# Editing an antibody Fv against YuzD

The target is the putative disulfide oxidoreductase YuzD from Bacillus subtilis.

Target sequence: MMKPVMLSVYGAENVCASCVNMPTAKDTYEWLEAALKRKYPNQPFEMQYIDIHEPPDNEHAKELAEKIRNDEYFYPLVLVEDKIVGEGNPKLKDVYEEMEKHGYTENR

Starting binder, with VH and VL each numbered sequentially: VH: QVQLVQSGAEVKKPGASVKVSCKAFGYDFLEYFMHWVRQAPGQGLEWVGWIIPITDKKNYAQKFQGRVTMTRDTSISTAYMELSRLRSDDTAVYYCARSIMTGMSFDIWGQGTMVTVSS VL: DIQMTQSPSSVSASVGDRVTIACRASESIRNYLNWYQQRPGKAPQLLIYAVYKLESGVPSRFSGSGSGTDFTLTINSLQPEDFATYYCQQGLSYPLTFGGGTKLEIK

In silico complex, binder last:
């Protein structure tokens, strides 16, 4: 049984004066969602958008959000499960390759 | 092989509209952002906006809001920019440009379309 | 809007010279800085993205450096084909903006 893979897009919605709001992060999320639905039309996956200034209450997300705030990664940062597959706007090829390691097959 | 081919030069009168096309070759049109950038004669570059072909979402520079419309026809891998209520200071070369995935950089540009607005 | 200021606006140099071009952003753009070359009558071509990363096919005599608000494009050992106008561009915030350009002319 194949479980839906979780994709995470880390970005910023500037919620304070010193925070950087990258205006393409939500557009990256929507673009990536559309691209994956087109590539794997009958193979469900889940997506989440993580604000780096208000990450969810888990250690992995908090750690990555802090690293992005400290300029250790470019954002948007894109993960498939726990693996980083893109910094900035990702190459779709790299995202597709990681999805296929989790059992996704093109145009199913 | 990867290229963007734009429609030919246009001469328009003030108040008219112009629609410029940009056809993509050699790559998957739906996997990249498409931008429009203009350059007045002897001047620098000015970003007009983008369209995301797969979602049809658009984002226009505020300077062009209300006068610009960006569209696409995914069946022929073609993006369009229409600029209405033309003025003489809209005279420029209009480029389409594809965005690569880091920091909104434009890695492939069309050859440009000269739009001349004169009485 | 983030303003991008280039200096100098023009520079004269000889084949074989080293040239540097400065670009300053009005606020931090982190590492979202790109450089373009435009030859007369041609479309711009991407040279460098993410401050220092060379686009495929760009000669190694081109290099970029900087961070935050202050950035530099360096051309080592100028070649005849390098006489062109150079633009920086920020990719962080809308509207996306370009520097005013630096025209590199043969001395």
């Amino acid at each position: 049984m194949m479980k839906p893979v979780m994709l995470s897009v880390y970005g910023a919605e500037n919620v304070c004066a010193s925070c950087v709001n990258m205006p393409t992060a939500k557009d990256t999320y929507e673009w990536l969602e559309a691209a994956l639905k087109r590539k794997y039309p009958n193979q469900p996956f889940e997506m989440q958008y993580i604000d780096i200034h208000e990450p969810p209450d888990n250690e992995h997300a908090k750690e990555l959000a802090e690293k992005i705030r400290n300029d250790e990664y470019f954002y948007p940062l894109v993960l498939v499960e726990d693996k980083i597959v893109g910094e900035g706007n990702p190459k779709l090829k790299d995202v597709y390759e990681e999805m296929e390691k989790h059992g996704y097959t093109e145009n199913r | 092989q990867v290229q963007l081919v734009q429609s030919g030069a246009e001469v328009k009168k003030p108040g008219a509209s112009v629609k410029v096309s940009c056809k993509a070759f050699g790559y998957d049109f739906l996997e990249y952002f498409m931008h429009w950038v203009r350059q007045a004669p002897g001047q620098g570059l000015e970003w007009v906006g983008w369209i995301i072909p797969i979602t049809d979402k658009k984002n226009y520079a505020q300077k062009f809001q209300g006068r610009v419309t960006m569209t696409r026809d995914t069946s022929i891998s073609t993006a369009y920019m229409e600029l209405s209520r033309l003025r003489s200071d809209d005279t420029a070369v209009y480029y389409c440009a594809r965005s690569i995935m880091t920091g909104m950089s434009f890695d492939i540009w069309g050859q440009g379309t000269m739009v001349t607005v004169s009485s | 809007d983030i303003q991008m200021t280039q200096s100098p606006s023009s520079v004269s140099a000889s084949v074989g010279d080293r040239v540097t071009i400065a670009c300053r952003a009005s606020e931090s753009i982190r590492n979202y800085l790109n450089w373009y070359q435009q030859r007369p009558g041609k479309a711009p071509q991407l040279l460098i993205y993410a401050v220092y990363k060379l686009e495929s096919g760009v000669p190694s005599r081109f290099s970029g450096s900087g961070s935050g608000t202050d950035f530099t494009l360096t051309i080592n050992s100028l070649q005849p084909e390098d006489f062109a106008t150079y633009y920086c561009q920020q990719g962080l915030s809308y509207p996306l903006t370009f520097g005013g350009g630096t025209k590199l002319e043969i001395k």

All structures and effects on binding are computed by a model, not measured.

## VH Met101Leu

VH Met101Leu scores level with the starting design, which remains the running best. In CDR-H3, methionine lies against target Trp31 and Pro90. The shorter, branched leucine loses Trp31, keeps Pro90, and adds contact with target Lys91 and backbone hydrogen bonding to Asn89. The gains and losses appear to cancel.

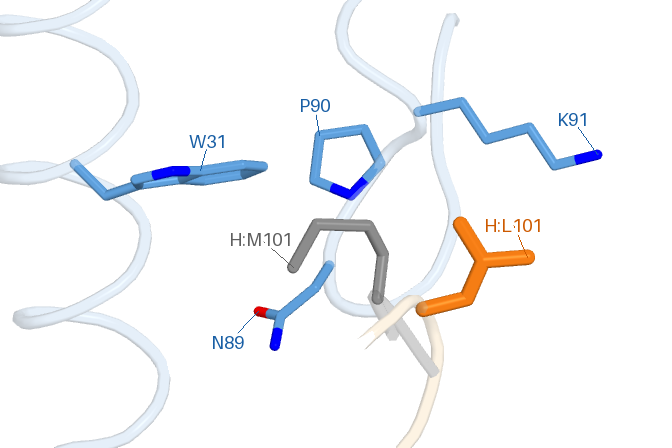
VH Met101Leu, with the old side chain gray, the new one orange, and target Trp31, Asn89, Pro90 and Lys91 blue. These views use one predicted model apiece and draw its polar contacts as dashes; the text counts only contacts that most of the models share.

## VH Ile100Asn

VH Ile100Asn leaves predicted affinity about the same and is not kept. This CDR-H3 isoleucine only grazes target Asn89, and asparagine only grazes Asn89 and Pro90. Neither engages firmly, which may explain why a neutral polar group can replace a hydrophobic one.

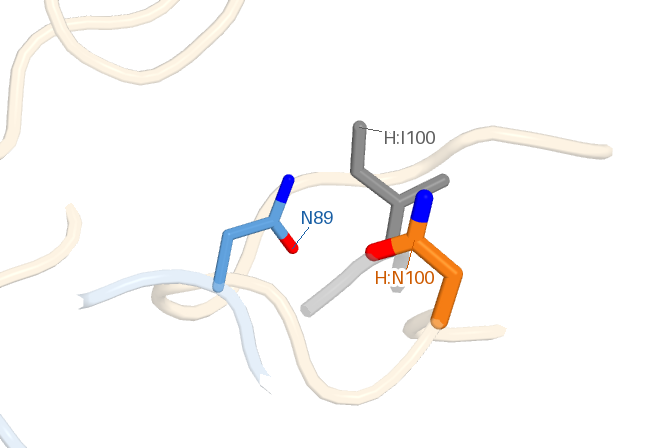
VH Ile100Asn beside target Asn89.

## VL Tyr94Gly

VL Tyr94Gly is expected to enhance affinity slightly, and this mutant becomes the running best. The CDR-L3 tyrosine rests on target Pro23 and hydrogen-bonds to Asp27. Glycine gives these up for a hydrogen bond between its backbone and that of target Val20. Meanwhile VH Trp47 and Trp50 engage target Asn21, and VH Phe33 meets target Pro23. Removing the ring probably lets this target loop settle closer to the binder.

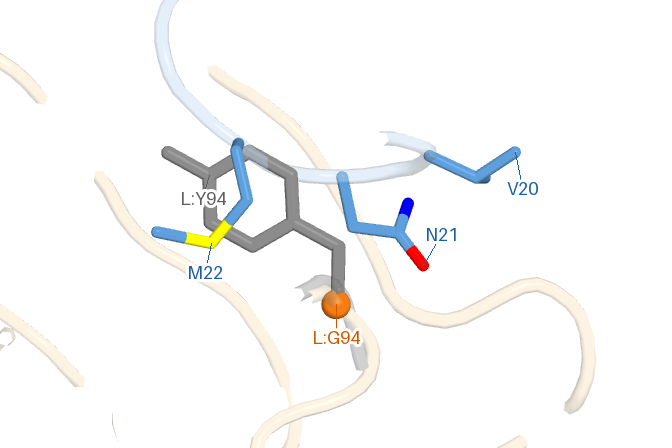
VL Tyr94Gly near target Val20, Asn21 and Met22, with the old binder overlaid on the new pose.

## VH Asn59Tyr and VH Thr102Ser

With VH Asn59Tyr and Thr102Ser, the modelled interaction gets weaker, so neither is kept. In CDR-H2, tyrosine still touches target Asn21 but trades asparagine's hydrogen bond there for one to Asp27. In CDR-H3, serine loses threonine's hydrogen bonding to the backbone of target Asn89. Either loss could be responsible.

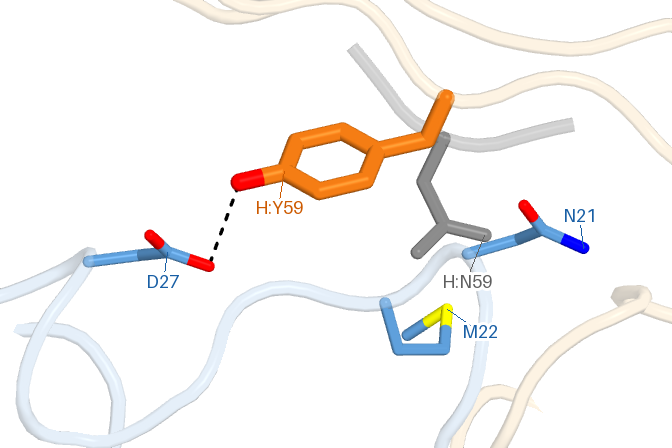
VH Asn59Tyr with target Asn21, Met22 and Asp27.

## VH Leu30Asp and VH Asn59Gln

The mutant carrying VH Leu30Asp and Asn59Gln underperforms the running best in silico and is set aside. In CDR-H1, aspartate keeps leucine's contact with target Arg38 and adds a salt bridge. Glutamine, one carbon longer than asparagine, loses the hydrogen bond to target Asn21, and VH Trp47 also parts from that residue. Disturbing this site may cost more than the charge pair returns, though the edits are not tested separately.

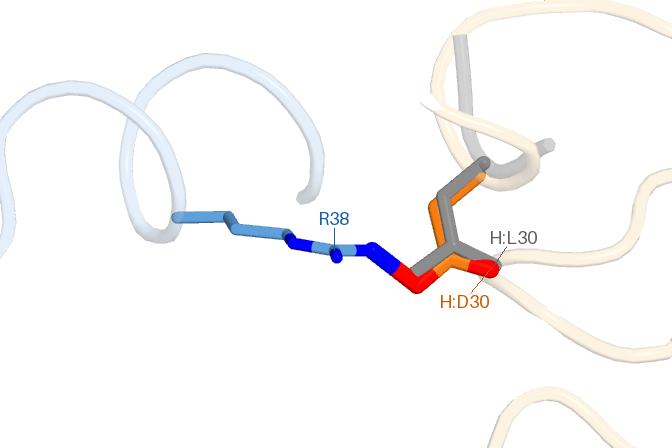
VH Leu30Asp beside target Arg38.

## VH Ile54Tyr and VL Tyr32Ile

Together, VH Ile54Tyr and VL Tyr32Ile are expected to reduce affinity greatly, and both are dropped. The CDR-H2 isoleucine fits against Ala34 and Ala35 on a target helix, whereas tyrosine meets Ala34 and Arg38. In CDR-L1, replacing the aromatic ring leaves only a glancing touch on target Phe74. VH Phe33 and Ile52 also lose target Trp31, suggesting a poorer fit across several patches.

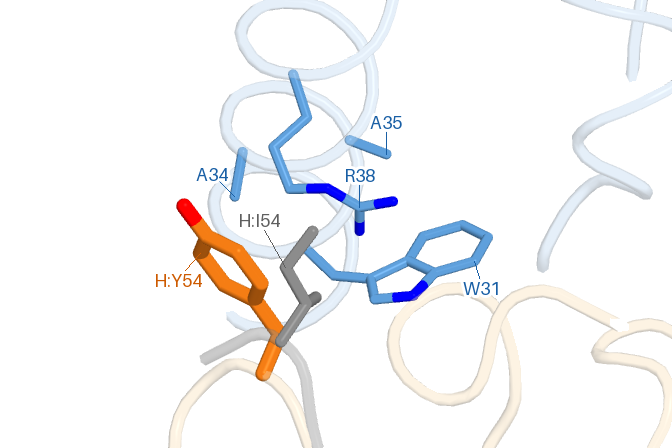
VH Ile54Tyr with target Trp31, Ala34, Ala35 and Arg38.

## VH Thr102Ser and VH Met104Phe

VH Thr102Ser with Met104Phe roughly ties the running best in silico and is not adopted. Serine again loses the hydrogen bonding to target Asn89, while phenylalanine, also in CDR-H3, covers target Met22 and Pro23 as methionine does. Serine's tolerance here hints that VH Asn59Tyr drives the earlier decline, unless phenylalanine is compensating.

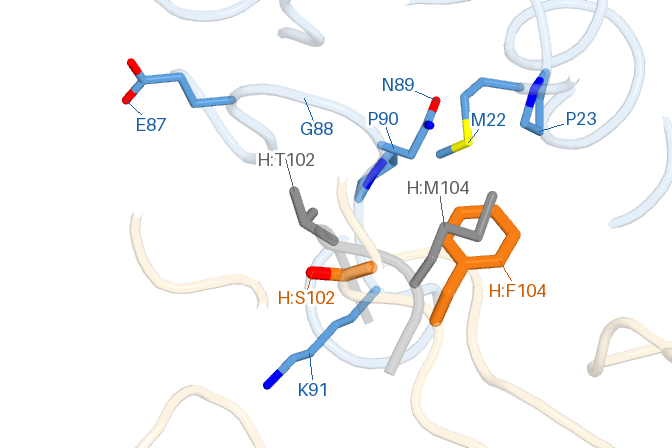
VH Met104Phe and Thr102Ser with target Met22, Pro23 and Glu87 through Lys91.

## VL Arg30Val

Predicted affinity hardly moves with VL Arg30Val, so arginine stays. From CDR-L1 it forms a salt bridge with target Asp71 and touches Phe74; valine simply rests against Asp71. The bridge may be worth little, or new contacts, including a backbone hydrogen bond between VH Met101 and target Asn89, may offset its loss.

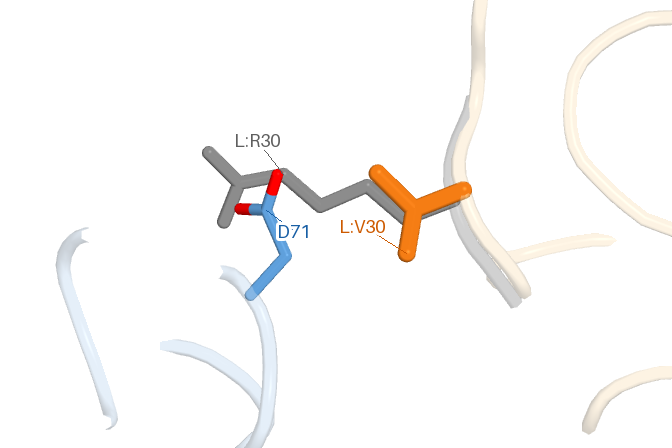
VL Arg30Val near target Asp71, with the old binder overlaid on the new pose.

## VL Ser93Ala

VL Ser93Ala scores alongside the running best and is not carried forward. Alanine preserves this CDR-L3 contact with target Ser18 but has no hydroxyl to bond with its backbone. That hydrogen bond seems dispensable.

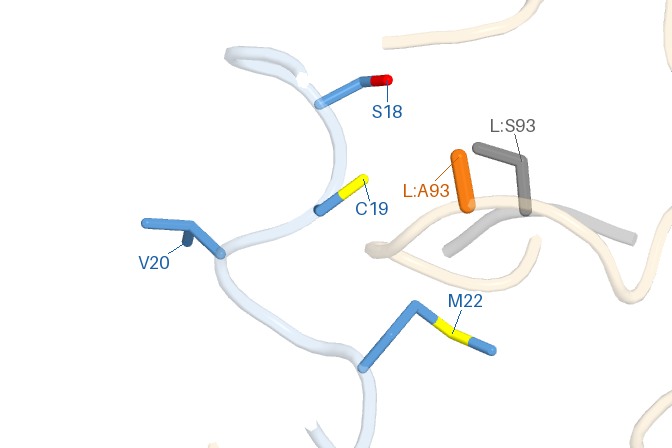
VL Ser93Ala with target Ser18, Cys19, Val20 and Met22.

## VH Glu31Asp

After VH Glu31Asp, the modelled interaction is about as strong as before, and glutamate is retained. Both acids reach from CDR-H1 to target Leu92 and Tyr96, hydrogen-bonding to the latter. Aspartate adds a salt bridge to target Arg38 with no evident benefit, perhaps because pairing charges means stripping water from them.

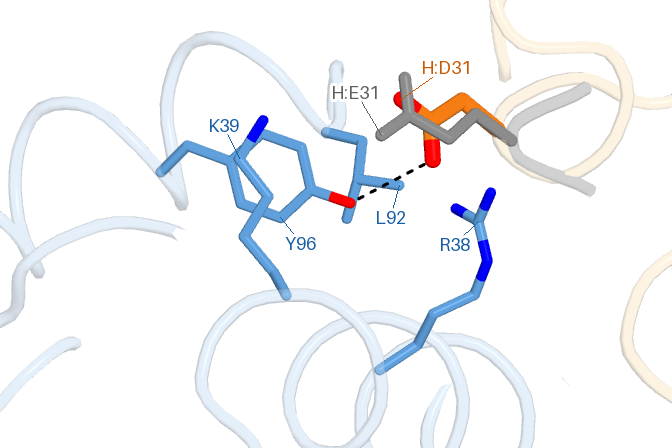
VH Glu31Asp among target Arg38, Lys39, Leu92 and Tyr96.

## VH Ile100Glu and VL Leu92Tyr

The combination of VH Ile100Glu and VL Leu92Tyr outperforms the running best in silico, and both edits are carried forward. Where isoleucine merely brushes target Lys91, glutamate forms a salt bridge. In CDR-L3, tyrosine stays as marginal to target Met22 as leucine. The charge pair is the likelier explanation, consistent with uncharged asparagine doing little at VH 100, but neither edit is isolated.

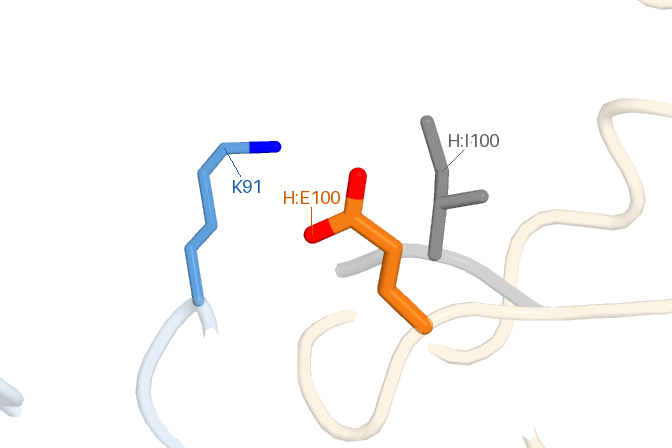
VH Ile100Glu beside target Lys91.

## VH Ile52Tyr and VH Asn59His

VH Ile52Tyr with Asn59His scores far below the running best and is discarded. In CDR-H2, tyrosine turns a faint touch on target Trp31 into close contact and a hydrogen bond. Histidine, however, loses asparagine's hydrogen bonds to target Asn21 and the Val20 backbone, and the salt bridge from VH Glu100 to target Lys91 opens. Each replacement of VH Asn59 thus accompanies a decline, though always with another edit that could contribute.

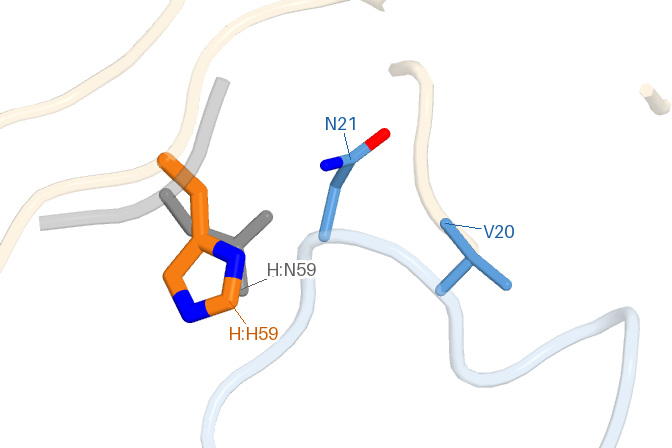
VH Asn59His with target Val20 and Asn21.

## VH Thr102Lys

The modelled interaction gets slightly stronger with VH Thr102Lys, giving a new running best. Both residues lie along target Asn89, Pro90 and Lys91, but the hydrogen bond moves from the backbone of Asn89 to that of Glu87. Lysine's long reach and terminal amine may suit this stretch of backbone. The VH Glu100 salt bridge is lost, possibly limiting the gain.

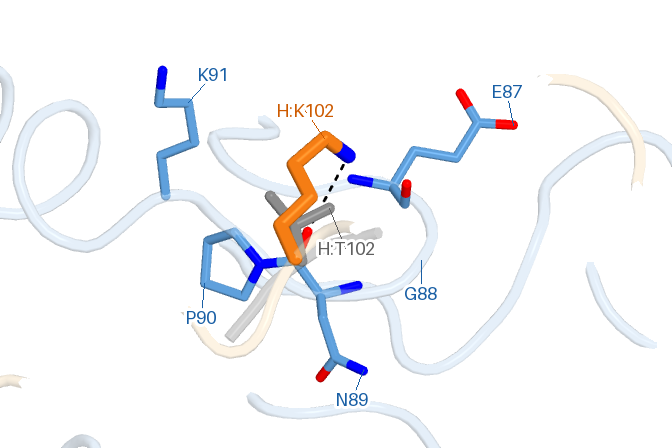
VH Thr102Lys along target Glu87 through Lys91.

## VH Ile54Tyr

On its own, VH Ile54Tyr is expected to reduce affinity, so isoleucine stays. Tyrosine keeps target Ala34 and Ala35 and adds Trp31 and Arg38. However, VH Met101 loses target Pro23 and Thr28, and VH Lys102 loses target Pro90. A bulky ring against the helix may shift CDR-H3 out of place, so extra local contact need not improve the whole interface.

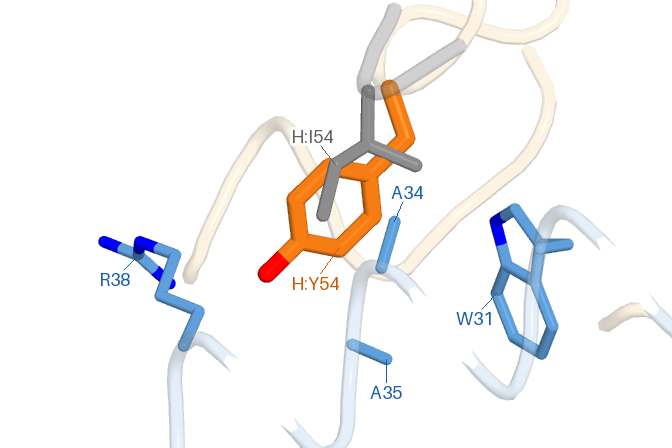
VH Ile54Tyr against target Trp31, Ala34, Ala35 and Arg38.

## VH Pro53Leu and VL Tyr52Asp

The mutant with VH Pro53Leu and VL Tyr52Asp scores above the running best and replaces it. Neither position, in CDR-H2 and CDR-L2 respectively, touches the target consistently before or after. The salt bridge between VH Glu100 and target Lys91 returns, suggesting an indirect effect, but the contacts do not reveal how or through which edit.

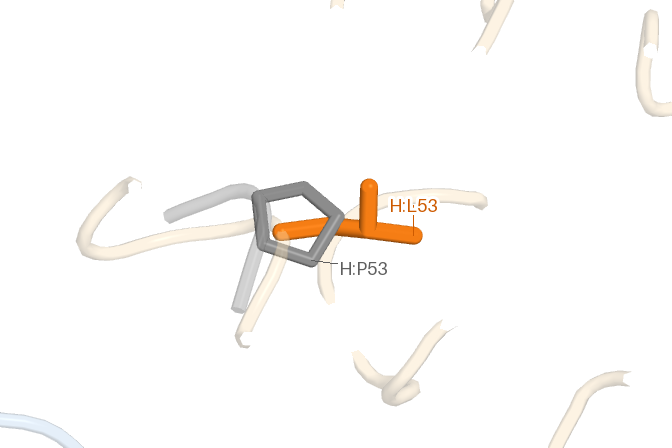
VH Pro53Leu, with no target residue near enough to draw.

## VH Leu30Gln

VH Leu30Gln makes no appreciable difference in silico and is not kept. Glutamine leans on target Arg38 just as leucine does, so this contact does not seem to require a hydrophobic side chain.

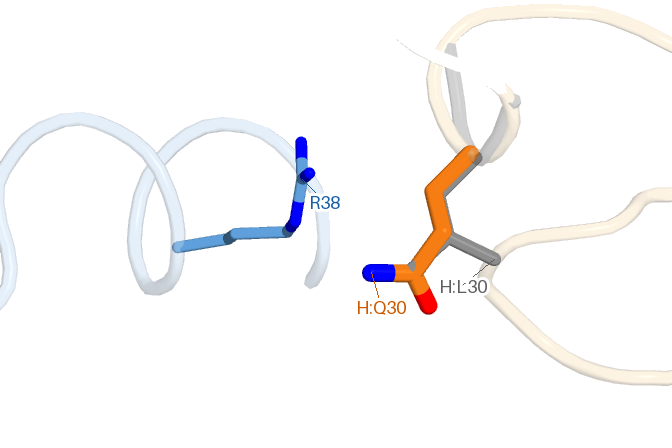
VH Leu30Gln beside target Arg38.

## The overall best and what YuzD wants

The overall best carries VH Pro53Leu, Ile100Glu and Thr102Lys with VL Tyr52Asp, Leu92Tyr and Tyr94Gly. It far outperforms the start in silico, and its interface is predicted with confidence.

Final sequence: VH: QVQLVQSGAEVKKPGASVKVSCKAFGYDFLEYFMHWVRQAPGQGLEWVGWIILITDKKNYAQKFQGRVTMTRDTSISTAYMELSRLRSDDTAVYYCARSEMKGMSFDIWGQGTMVTVSS VL: DIQMTQSPSSVSASVGDRVTIACRASESIRNYLNWYQQRPGKAPQLLIYAVDKLESGVPSRFSGSGSGTDFTLTINSLQPEDFATYYCQQGYSGPLTFGGGTKLEIK

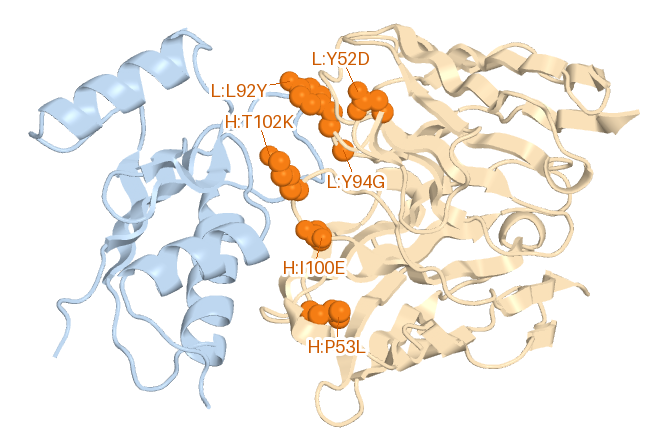
The final complex, with the target pale blue, the binder pale orange and side chains that differ from the start as orange spheres.

Along the target loop from Ser18 to Pro23, the predictions favor a close fit: glycine at VL 94 for backbone pairing and, apparently, asparagine at VH 59 for hydrogen bonding to target Asn21. Aromatic VH Phe33, Trp47 and Trp50 and hydrophobic VH Met104 complete this patch.

Around target Asn89 to Lys91, they favor an acid at VH 100 and, slightly, lysine at VH 102, with methionine or leucine at VH 101. On the target helix, they favor aliphatic VH Ile54 over Ala34 and Ala35, flanked by salt bridges from VH Asp28 to target Arg38 and VH Lys57 to target Asp27, which no edit tests. Either acid at VH 31 suits target Tyr96. VH Leu53 and VL Asp52 are supported only as a pair, as are VH Glu100 and VL Tyr92.

The predictions argue against tyrosine at VH 54 and, less directly, against larger residues at VH 59. VH Ile52Tyr and VL Tyr32Ile also warrant caution, since each appears only in a pair with much lower predicted affinity. Extra salt bridges to target Arg38 show no computed benefit.